# Designing an antibody Fv against archaeal ribosomal protein eL33

The target, large ribosomal subunit protein eL33: MKGAVISIRRGLKRQYPNQAILVIKGVNSFNEACRLIGRKVILTLNSNKRIIGKIIRAHGKKGKVIARFRKPLPGQVIGTKVEIL

The starting Fv, numbered sequentially along each chain: VH: EVQLVESGGGLVQPGGSLRLSCAASGFNVSDYNMSWVRQAPGKGLEWVSLIFSIDIIFYADSVKGRFIISRDNSKNTLYLQMNSLRAEDTAVYYCARLGGGMSMAVWGQGTTVTVSS VL: DIQLTQSPSFLSASVGDRVTITCRASQGVSYSLAWYQQKPGKAPKLLIYGAKNLHSGVPSRFSGSGSGTEFKLTISSLQPEDFATYYCQQFDYDRGFTFGQGTRLEIK

The predicted pose of the binder on its target:
């Protein structure tokens, strides 16, 4: 299952630098997004380093999700492909 | 060498259609996020459409329902089908390859579209 | 929509001057903001990505800074070839890309 990082999560007063908002190919509704909670996410950097994360919740009504990664994410990852297992 | 070359611009009447092409060399269009950006005469840059390497597509509100972005990986070419053209669509149209942070690192030279009665 | 407002819209300066162009977002933007240079009749060129990273081949007199809603492009010592219009750009998934209205820099 393929997706992309579209944003690094921000709150009003704080940042969540290890959390990203993902878009996922073929996932277009809240209910579809909810079914993916708990799935493993692999982010591959341009250096071929891999950062592992997990889908922790649906985000909005259009099939986006929030994933939590084991490491803080640099802003350059926005637009990068991810694999959902 | 990485290069983008737009073509297909021209003069068209309101309500008409045009298809723009963006031929890529030095890389595969299937591997990158790609975008169309336009610039009306004497005006600033305006984003038009985006296609992710995973084939997820976005449009500016001003073109939704009228423009269709696509690519043909066998021809290594990005397309913009423009339908129901309006005078406000008059612009130079650029294609761009996205890099880190969704920056537009590679641009074509542009192709001019004029929509006039 | 996220608006990007550049200030100033027009700037006239002498060779050797330090100039700063400000880009303000109507809301907090992503961690990445880009700056472009465009000369008359030419396509834009990327200068800065990720708010502060110099793109390959760009002279070191260009630098970027800022975060949140305010970003700056600085030219430390203006050169004659820096006559151009400069644009900032952000990306938002829901609204796509937004460009600033541009800053036209003329050399005295």
């Amino acid at each position: 299952m393929k997706g992309a990082v579209i944003s690094i999560r921000r709150g009003l007063k704080r940042q969540y630098p290890n959390q990203a908002i993902l878009v996922i190919k073929g996932v277009n509704s809240f209910n579809e997004a909810c079914r993916l909670i708990g799935r493993k996410v692999i982010l591959t950097l341009n250096s071929n380093k891999r950062i592992i994360g997990k889908i922790i919740r649906a985000h909005g009504k259009k099939g986006k999700v929030i994933a939590r990664f084991r490491k803080p994410l640099p802003g350059q990852v926005i637009g990068t492909k991810v694999e959902i297992l | 060498e990485v290069q983008l070359v737009e073509s297909g611009g021209g003069l068209v009447q309101p309500g008409g259609s045009l298809r723009l092409s963006c031929a890529a060399s030095g890389f595969n269009v299937s591997d990158y996020n790609m975008s169309w950006v336009r610039q009306a005469p004497g005006k600033g840059l305006e984003w038009v459409s985006l296609i992710f390497s995973i084939d997820i597509i976005f449009y500016a509100d001003s073109v939704k329902g009228r423009f269709i972005i696509s690519r043909d990986n066998s021809k290594n070419t990005l397309y913009l089908q423009m339908n129901s053209l309006r005078a406000e669509d008059t612009a130079v149209y650029y294609c761009a390859r996205l890099g880190g942070g969704m920056s537009m690192a590679v641009w074509g030279q542009g192709t001019t579209v004029t929509v006039s009665s | 929509d996220i608006q990007l407002t550049q200030s100033p819209s027009f700037l006239s300066a002498s060779v050797g001057d330090r100039v700063t162009i400000t880009c303000r977002a109507s809301q907090g933007v992503s961690y990445s903001l880009a700056w472009y240079q465009q000369k008359p009749g030419k396509a834009p060129k990327l200068l800065i990505y990720g708010a502060k990273n110099l793109h390959s081949g760009v002279p070191s007199r260009f630098s970027g800074s800022g975060s949140g809603t305010e970003f700056k492009l600085t030219i430390s010592s203006l050169q004659p070839e820096d006559f151009a219009t400069y644009y900032c750009q952000q990306f938002d998934y829901d609204r796509g890309f937004t460009f600033g209205q541009g800053t036209r820099l003329e050399i005295k």

All structures and outcomes here come from prediction, and none is measured in an assay.

## The Ala4–Ile6 strand and its neighbours

Problem 1: Is heavy p.Asn33Trp predicted to compromise binding relative to the starting Fv, our initial working design?

Solution: No, it roughly matches it and is not kept. Like asparagine, tryptophan hydrogen-bonds to the backbone of target Gly79, and its ring also covers target Ala4, Ile6 and Val23. Heavy Ile54 meanwhile loses target Lys2, Gly3 and Lys81, perhaps cancelling the gain.

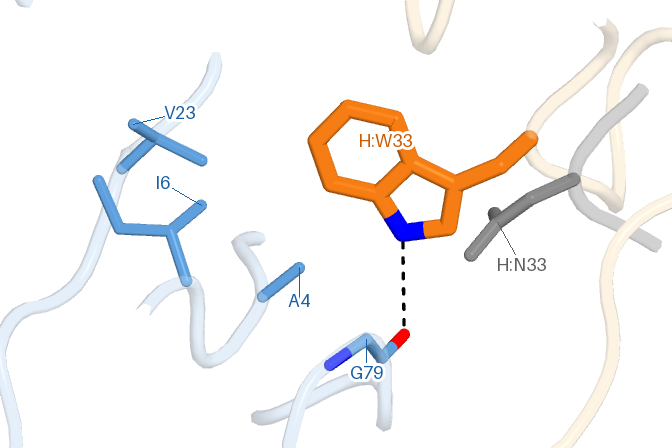
Heavy p.Asn33Trp beside target Ala4, Ile6, Val23 and Gly79, with the old side chain gray, the new one orange and target residues blue. The close-ups each come from a single predicted structure, whose polar contacts are dashed; only those that persist from model to model count as bonds in the text.

Problem 2: How does heavy p.Gly101Ile with light p.Val29Ile/p.Ser30Gly/p.Tyr93Asp look for predicted binding?

Solution: Promising: binding improves, and this becomes the working design. Heavy Ile101 trades glycine's backbone hydrogen bond to target Gln76 for packing against target Gly75, Gln76 and Ile78. Light Asp93 keeps tyrosine's contact with target Ile6, adding a hydrogen bond to target Ser7 and a salt bridge to target Lys64. Light 29 and 30 only graze the target. This design alone cannot apportion the credit.

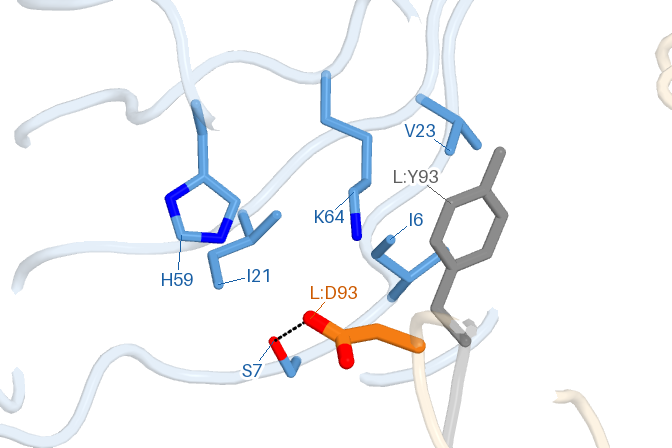
Light p.Tyr93Asp among target Ile6, Ser7, Ile21 and Lys64.

Problem 3: Were the binder to carry heavy p.Ser53Ile with light p.Ile29Thr, how would it fare in the prediction?

Solution: Likely worse than the working design, so both swaps are dropped. Heavy Ile53 leans on target Lys81, which heavy Ile54 releases. Light Thr29 moves closer to target Arg10 and gains a backbone hydrogen bond. These contacts do not explain the decline.

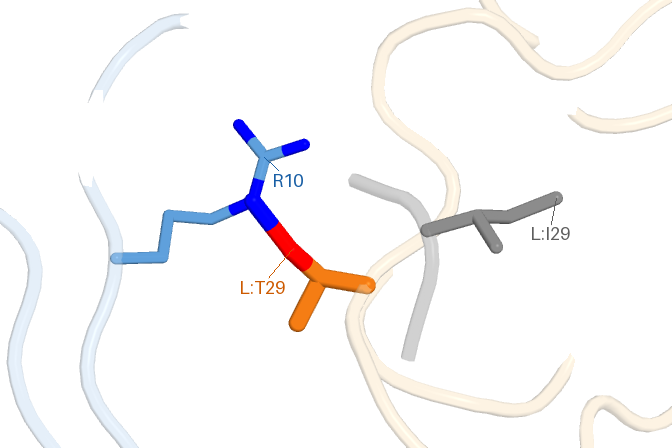
Light p.Ile29Thr beside target Arg10.

Problem 4: Would light p.Asp93Tyr change predicted binding?

Solution: Yes, it is much weaker, and aspartate stays. Tyrosine spreads over target Ile6, Ser7, Ile21 and Lys64 but gives up the hydrogen bond and salt bridge, while light Phe91 loses target Ile6. This lone reversal suggests that the site prefers an acid to a bulky ring, and that Asp93 contributes to design 2.

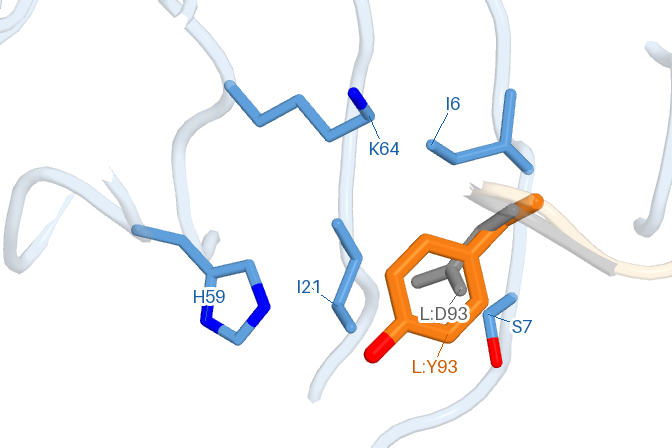
Light p.Asp93Tyr among target Ile6, Ser7, Ile21 and Lys64.

Problem 5: Is heavy p.Phe52Trp with light p.Phe91Val expected to compromise binding?

Solution: Yes, severely, and the pair is rejected. Heavy Trp52 keeps target Ala4 and Ile6 and reaches Gly79, whereas light Val91 falls short of target Ile6. Either crowding by the larger ring or lost hydrophobic cover could be responsible.

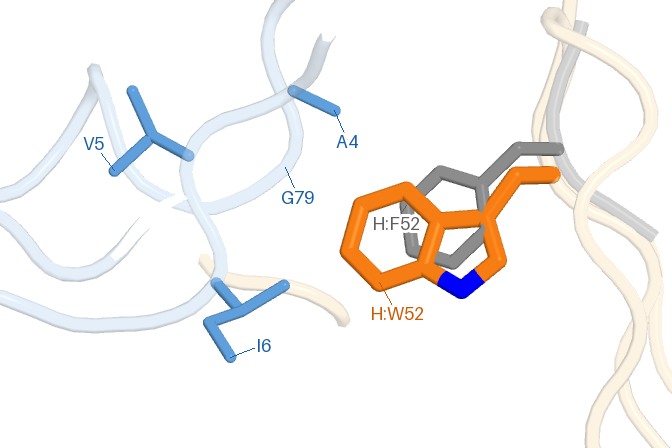
Heavy p.Phe52Trp near target Ala4, Val5, Ile6 and Gly79.

Problem 6: How does heavy p.Asn33Gln with light p.Asp93Glu look for modelled binding?

Solution: Very poor; binding deteriorates sharply, and neither swap stays. Heavy Gln33 still bonds to the target's Gly79 backbone. Light Glu93 loses the hydrogen bond to target Ser7 and moves its salt bridge from target Lys64 to Arg10. Heavy Ile101 and Met102 lose target Gln76 and Gly79 respectively, so the longer side chains may unsettle the fit.

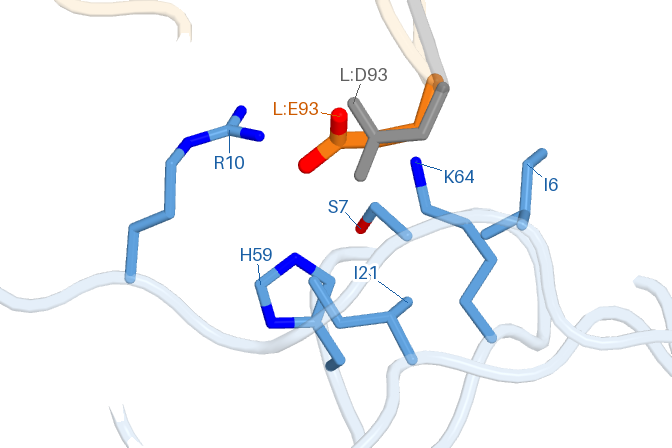
Light p.Asp93Glu near target Ile6, Ser7, Arg10 and Lys64.

## Around Val23 and Lys64

Problem 7: With heavy p.Ile56Val, how would the binder be predicted to fare?

Solution: Likely better, making this the working design. Isoleucine in this CDR-H2 position touches target Val23, Ile24 and Lys25; valine keeps only Val23, which heavy Phe58 now also reaches. Trimming a methyl group may let the loop settle closer. The gain comes despite heavy Lys64 approaching the like-charged target Lys62.

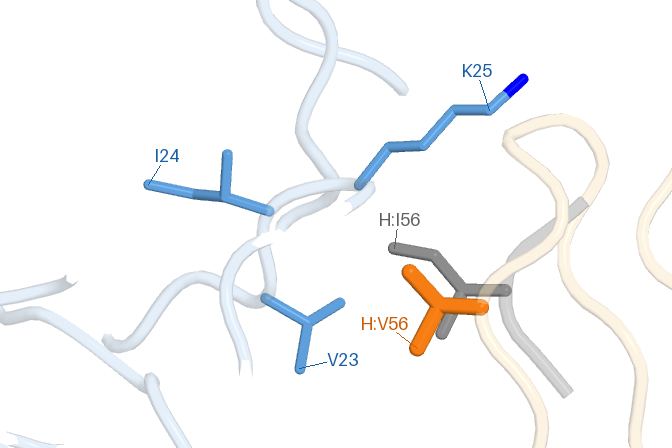
Heavy p.Ile56Val beside target Val23, Ile24 and Lys25.

Problem 8: Would heavy p.Val29Leu make any difference to computed binding?

Solution: No, essentially none, and valine stays. Neither side chain at this CDR-H1 position consistently reaches the target, which plausibly explains the indifference.

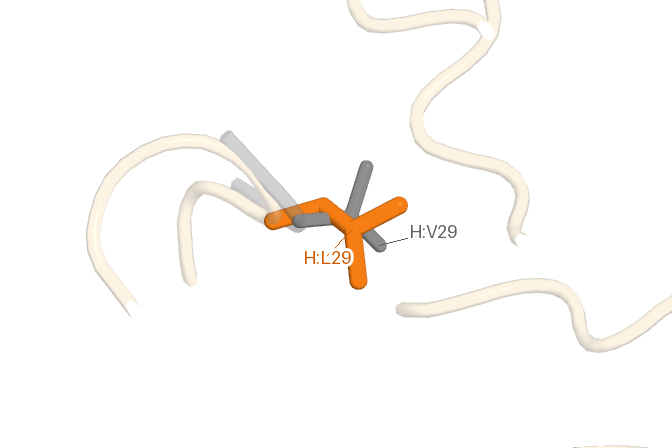
Heavy p.Val29Leu, with no target residue close enough to draw.

Problem 9: Does heavy p.Phe52Trp/p.Ser53Asp with light p.Ser32Ala/p.Asp93Val compromise predicted binding?

Solution: Yes, greatly, and all are discarded. The complex cannot be placed reliably, so its new contacts are unknown. The replaced serines are marginal, but heavy Phe52 covers target Ala4 and Ile6, and light Asp93 pairs with target Lys64. Those two swaps are suspects, though neither is isolated.

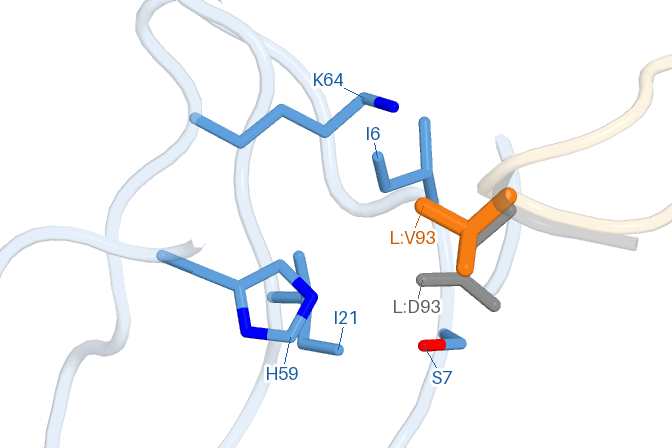
Light p.Asp93Val with target Ile6, Ser7, Ile21 and Lys64.

Problem 10: How does light p.Asp94Glu look for predicted binding?

Solution: Unremarkable, with binding about unchanged, so aspartate remains. Its salt bridge to target Lys64 fades to a glancing contact with glutamate. That ion pair apparently contributes little.

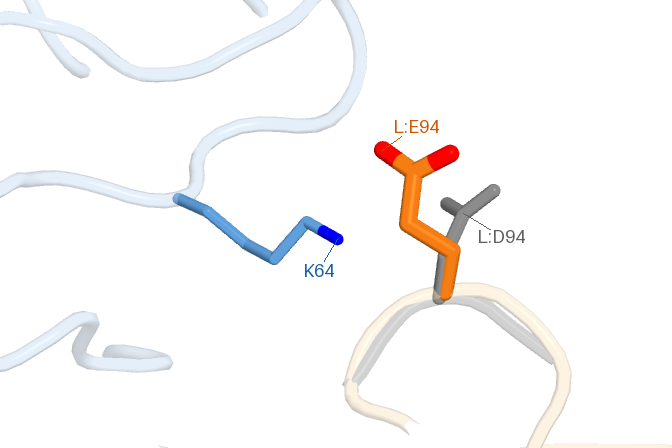
Light p.Asp94Glu beside target Lys64.

## The Gly75–Gly79 stretch and Ile6

Problem 11: Were the binder to carry light p.Ser32Val/p.Gly96Leu, what would the prediction be?

Solution: Likely better binding, and this becomes the working design. Light Val32 only brushes target Ile78, as serine does, and light Leu96 newly brushes target Ile6. Their neighbours gain more: light Tyr31 settles against target Gly75, light Phe91 against Ile78 and heavy Phe58 against Ile6. Light Asp93 and Asp94 lose their salt bridges to target Lys64, so better nonpolar packing seems to outweigh those ion pairs.

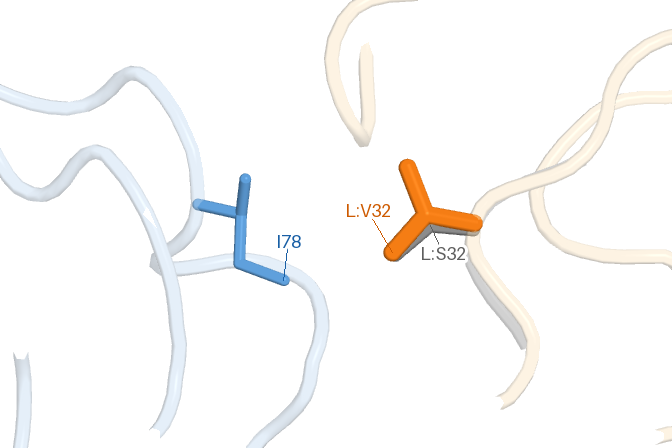
Light p.Ser32Val near target Ile78.

Problem 12: Would heavy p.Ile101His with light p.Ile29Trp/p.Tyr31Gln/p.Phe91Ile alter modelled binding?

Solution: Yes, it weakens, and the set is dropped. Heavy His101 adds hydrogen bonds to the backbone of target Gly75 and Gln76, and light Trp29 lies against target Arg10 and Leu12. However, light Gln31 leaves target Gly75 for Ile8 and Arg10, and light Ile91 loosens on target Ile6 and Ile78. The new contacts may not repay the loss of the Tyr31 and Phe91 rings.

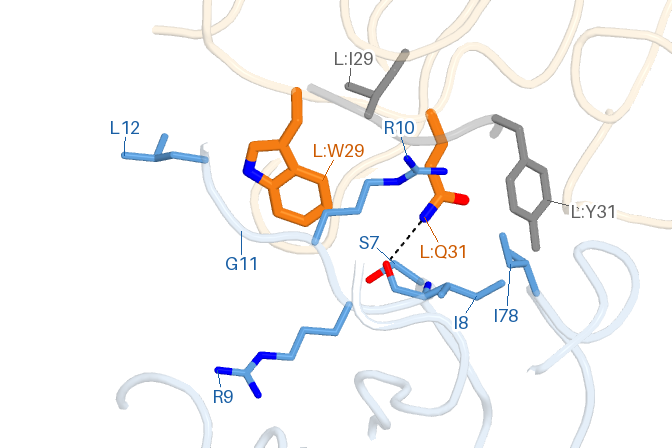
Light p.Tyr31Gln/p.Ile29Trp near target Ile8, Arg10 and Leu12, with the old binder laid onto the new pose.

Problem 13: Is heavy p.Phe58Tyr predicted to compromise binding?

Solution: No, it about matches the working design, which stands. Phenylalanine rests on target Ile6 and Val23, while tyrosine only skims them and target Lys64. The added hydroxyl finds no hydrogen-bond partner on the target, and the looser packing seems tolerated.

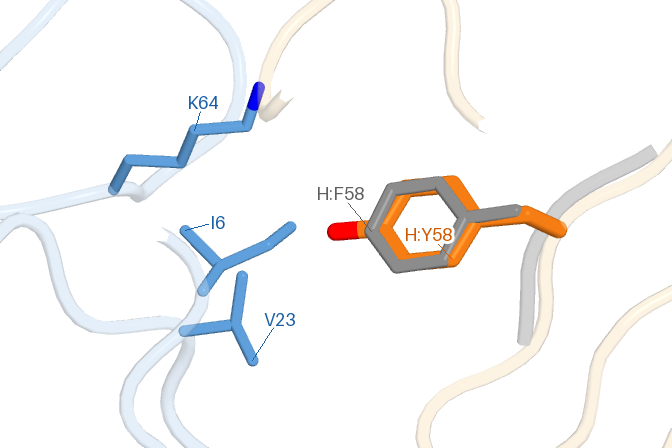
Heavy p.Phe58Tyr near target Ile6, Val23 and Lys64.

Problem 14: How does heavy p.Asn33Ser/p.Met102Phe with light p.Ile29Tyr/p.Phe91Leu look for computed binding?

Solution: Very poor; binding falls steeply, and nothing is kept. Heavy Phe102 adds target Ile6 to methionine's Ile78 and Gly79 contacts, and light Tyr29 reaches target Ser7 and Arg10. But heavy Ser33 loses the hydrogen bond to target Gly79, light Leu91 loses target Ile78, and heavy Phe58 leaves target Ile6. Any of these changes could matter.

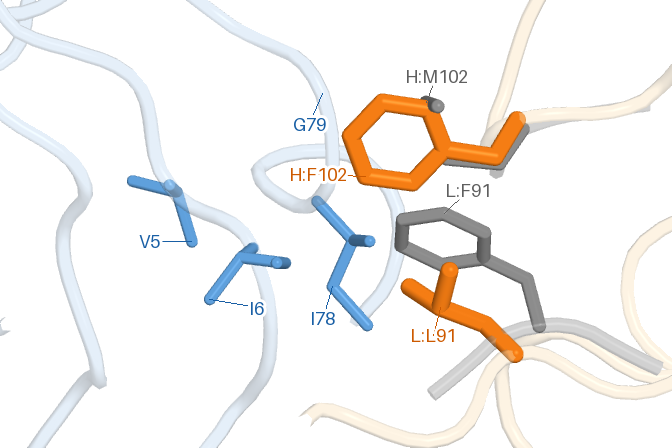
Heavy p.Met102Phe and light p.Phe91Leu near target Ile6, Ile78 and Gly79.

Problem 15: Carrying heavy p.Phe52Pro with light p.Tyr31Leu, how would the binder be expected to fare?

Solution: Likely far worse, so both are rejected. Heavy Pro52 loses target Ala4, and light Leu31 loses both the packing and the hydrogen bond at target Gly75. Such small target residues leave flat surfaces that probably suit rings, and proline may also distort CDR-H2. A restored salt bridge from light Asp93 to target Lys64 does not compensate.

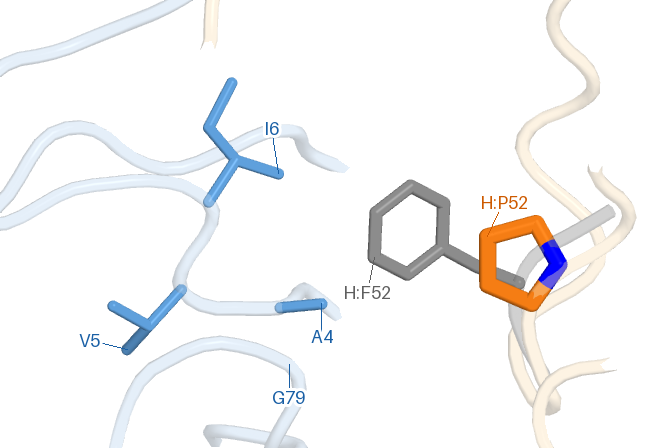
Heavy p.Phe52Pro near target Ala4, Val5, Ile6 and Gly79.

## The charged rim

Problem 16: Would heavy p.Phe58Tyr with light p.Asp93Glu shift predicted binding?

Solution: No, hardly at all, and the working design stands. Heavy Tyr58 keeps target Ile6 but loses Val23. Light Glu93 preserves aspartate's contacts with target Ile6, Ser7, Ile21 and Lys64 and adds a hydrogen bond to Ser7. Glutamate can therefore fit. That casts suspicion on heavy Gln33 in design 6, although the surrounding residues differ there.

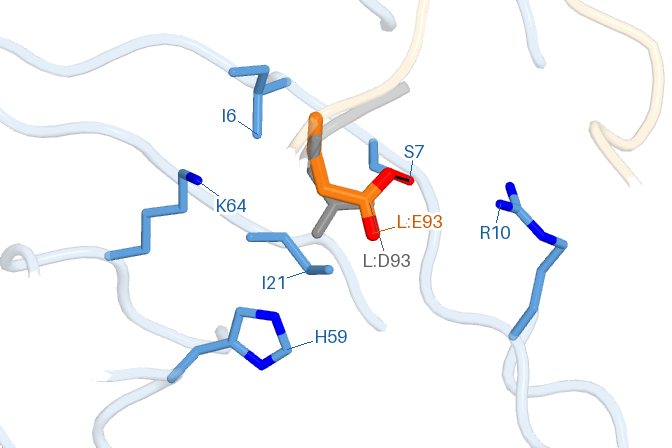
Light p.Asp93Glu among target Ile6, Ser7, Ile21 and Lys64.

Problem 17: Does light p.Tyr31Asp/p.Asp92Thr/p.Asp93Tyr/p.Asp94Glu compromise modelled binding?

Solution: Yes, it does, and the swaps are dropped. Light Asp31 abandons target Gly75, while light Thr92 and Glu94 remain peripheral. Light Tyr93 gains a hydrogen bond to target His59 but loses the backbone bond to target Lys64, and light Phe91 slips off target Ile78. The result fits designs 4 and 15 without isolating a cause.

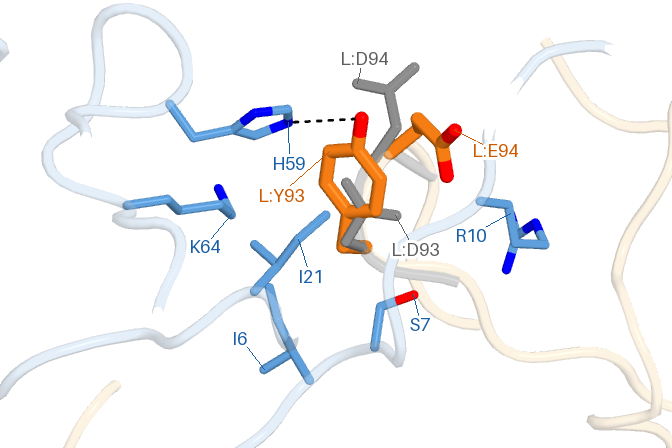
Light p.Asp93Tyr/p.Asp94Glu near target Ile6, Arg10, His59 and Lys64.

Problem 18: How does heavy p.Asp55Glu look for predicted binding?

Solution: Unremarkable, with binding essentially level, so aspartate stays. Both acids form a salt bridge with target Lys25, whose flexible side chain probably accommodates either length.

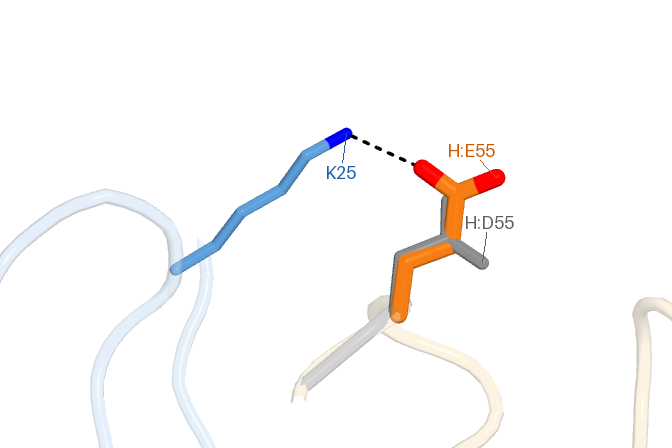
Heavy p.Asp55Glu beside target Lys25.

## What eL33 asks of a binder

Design 11 is the best overall, with a confidently modelled interface and far better predicted binding than the start. It carries heavy p.Ile56Val/p.Gly101Ile and light p.Val29Ile/p.Ser30Gly/p.Ser32Val/p.Tyr93Asp/p.Gly96Leu.

Its sequences: VH: EVQLVESGGGLVQPGGSLRLSCAASGFNVSDYNMSWVRQAPGKGLEWVSLIFSIDVIFYADSVKGRFIISRDNSKNTLYLQMNSLRAEDTAVYYCARLGGIMSMAVWGQGTTVTVSS VL: DIQLTQSPSFLSASVGDRVTITCRASQGIGYVLAWYQQKPGKAPKLLIYGAKNLHSGVPSRFSGSGSGTEFKLTISSLQPEDFATYYCQQFDDDRLFTFGQGTRLEIK

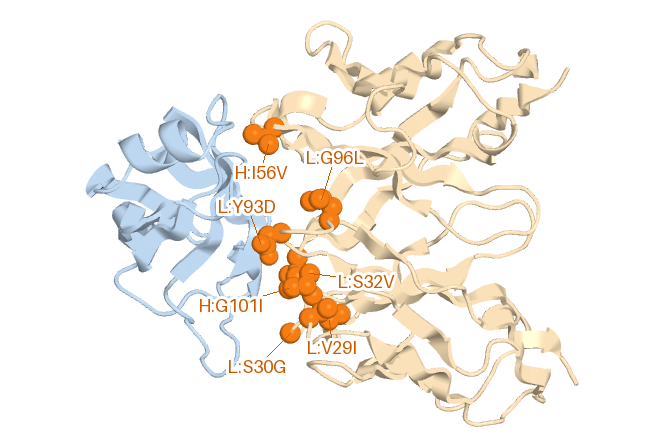
The final complex, with the target pale blue, the binder pale orange and side chains that differ from the start as orange spheres.

The predictions favor nonpolar cover of target Ala4, Ile6, Val23 and Ile78. Heavy Phe52, Ile54, Phe58 and Met102 and light Phe91 supply it, along with heavy Val56, which does better than isoleucine. Heavy Ile101 lies against target Gly75 and Gln76, and light Val32 and Leu96 help as a pair.

For polar contacts, they favor light Tyr31 bonding to the backbone of target Gly75, heavy Asn33 (or tryptophan) bonding to that of target Gly79, and either acid at heavy 55 facing target Lys25. Light 93, beside target Ser7 and Lys64, suits aspartate and can accept glutamate, although a salt bridge there appears dispensable.

The predictions argue against tyrosine at light 93 and against replacing heavy Phe52, light Tyr31 or light Phe91. Every design replacing one of those rings fares worse, though always with other swaps present. Added bulk or extra contacts alone, including those toward target Arg10, bring no dependable predicted gain.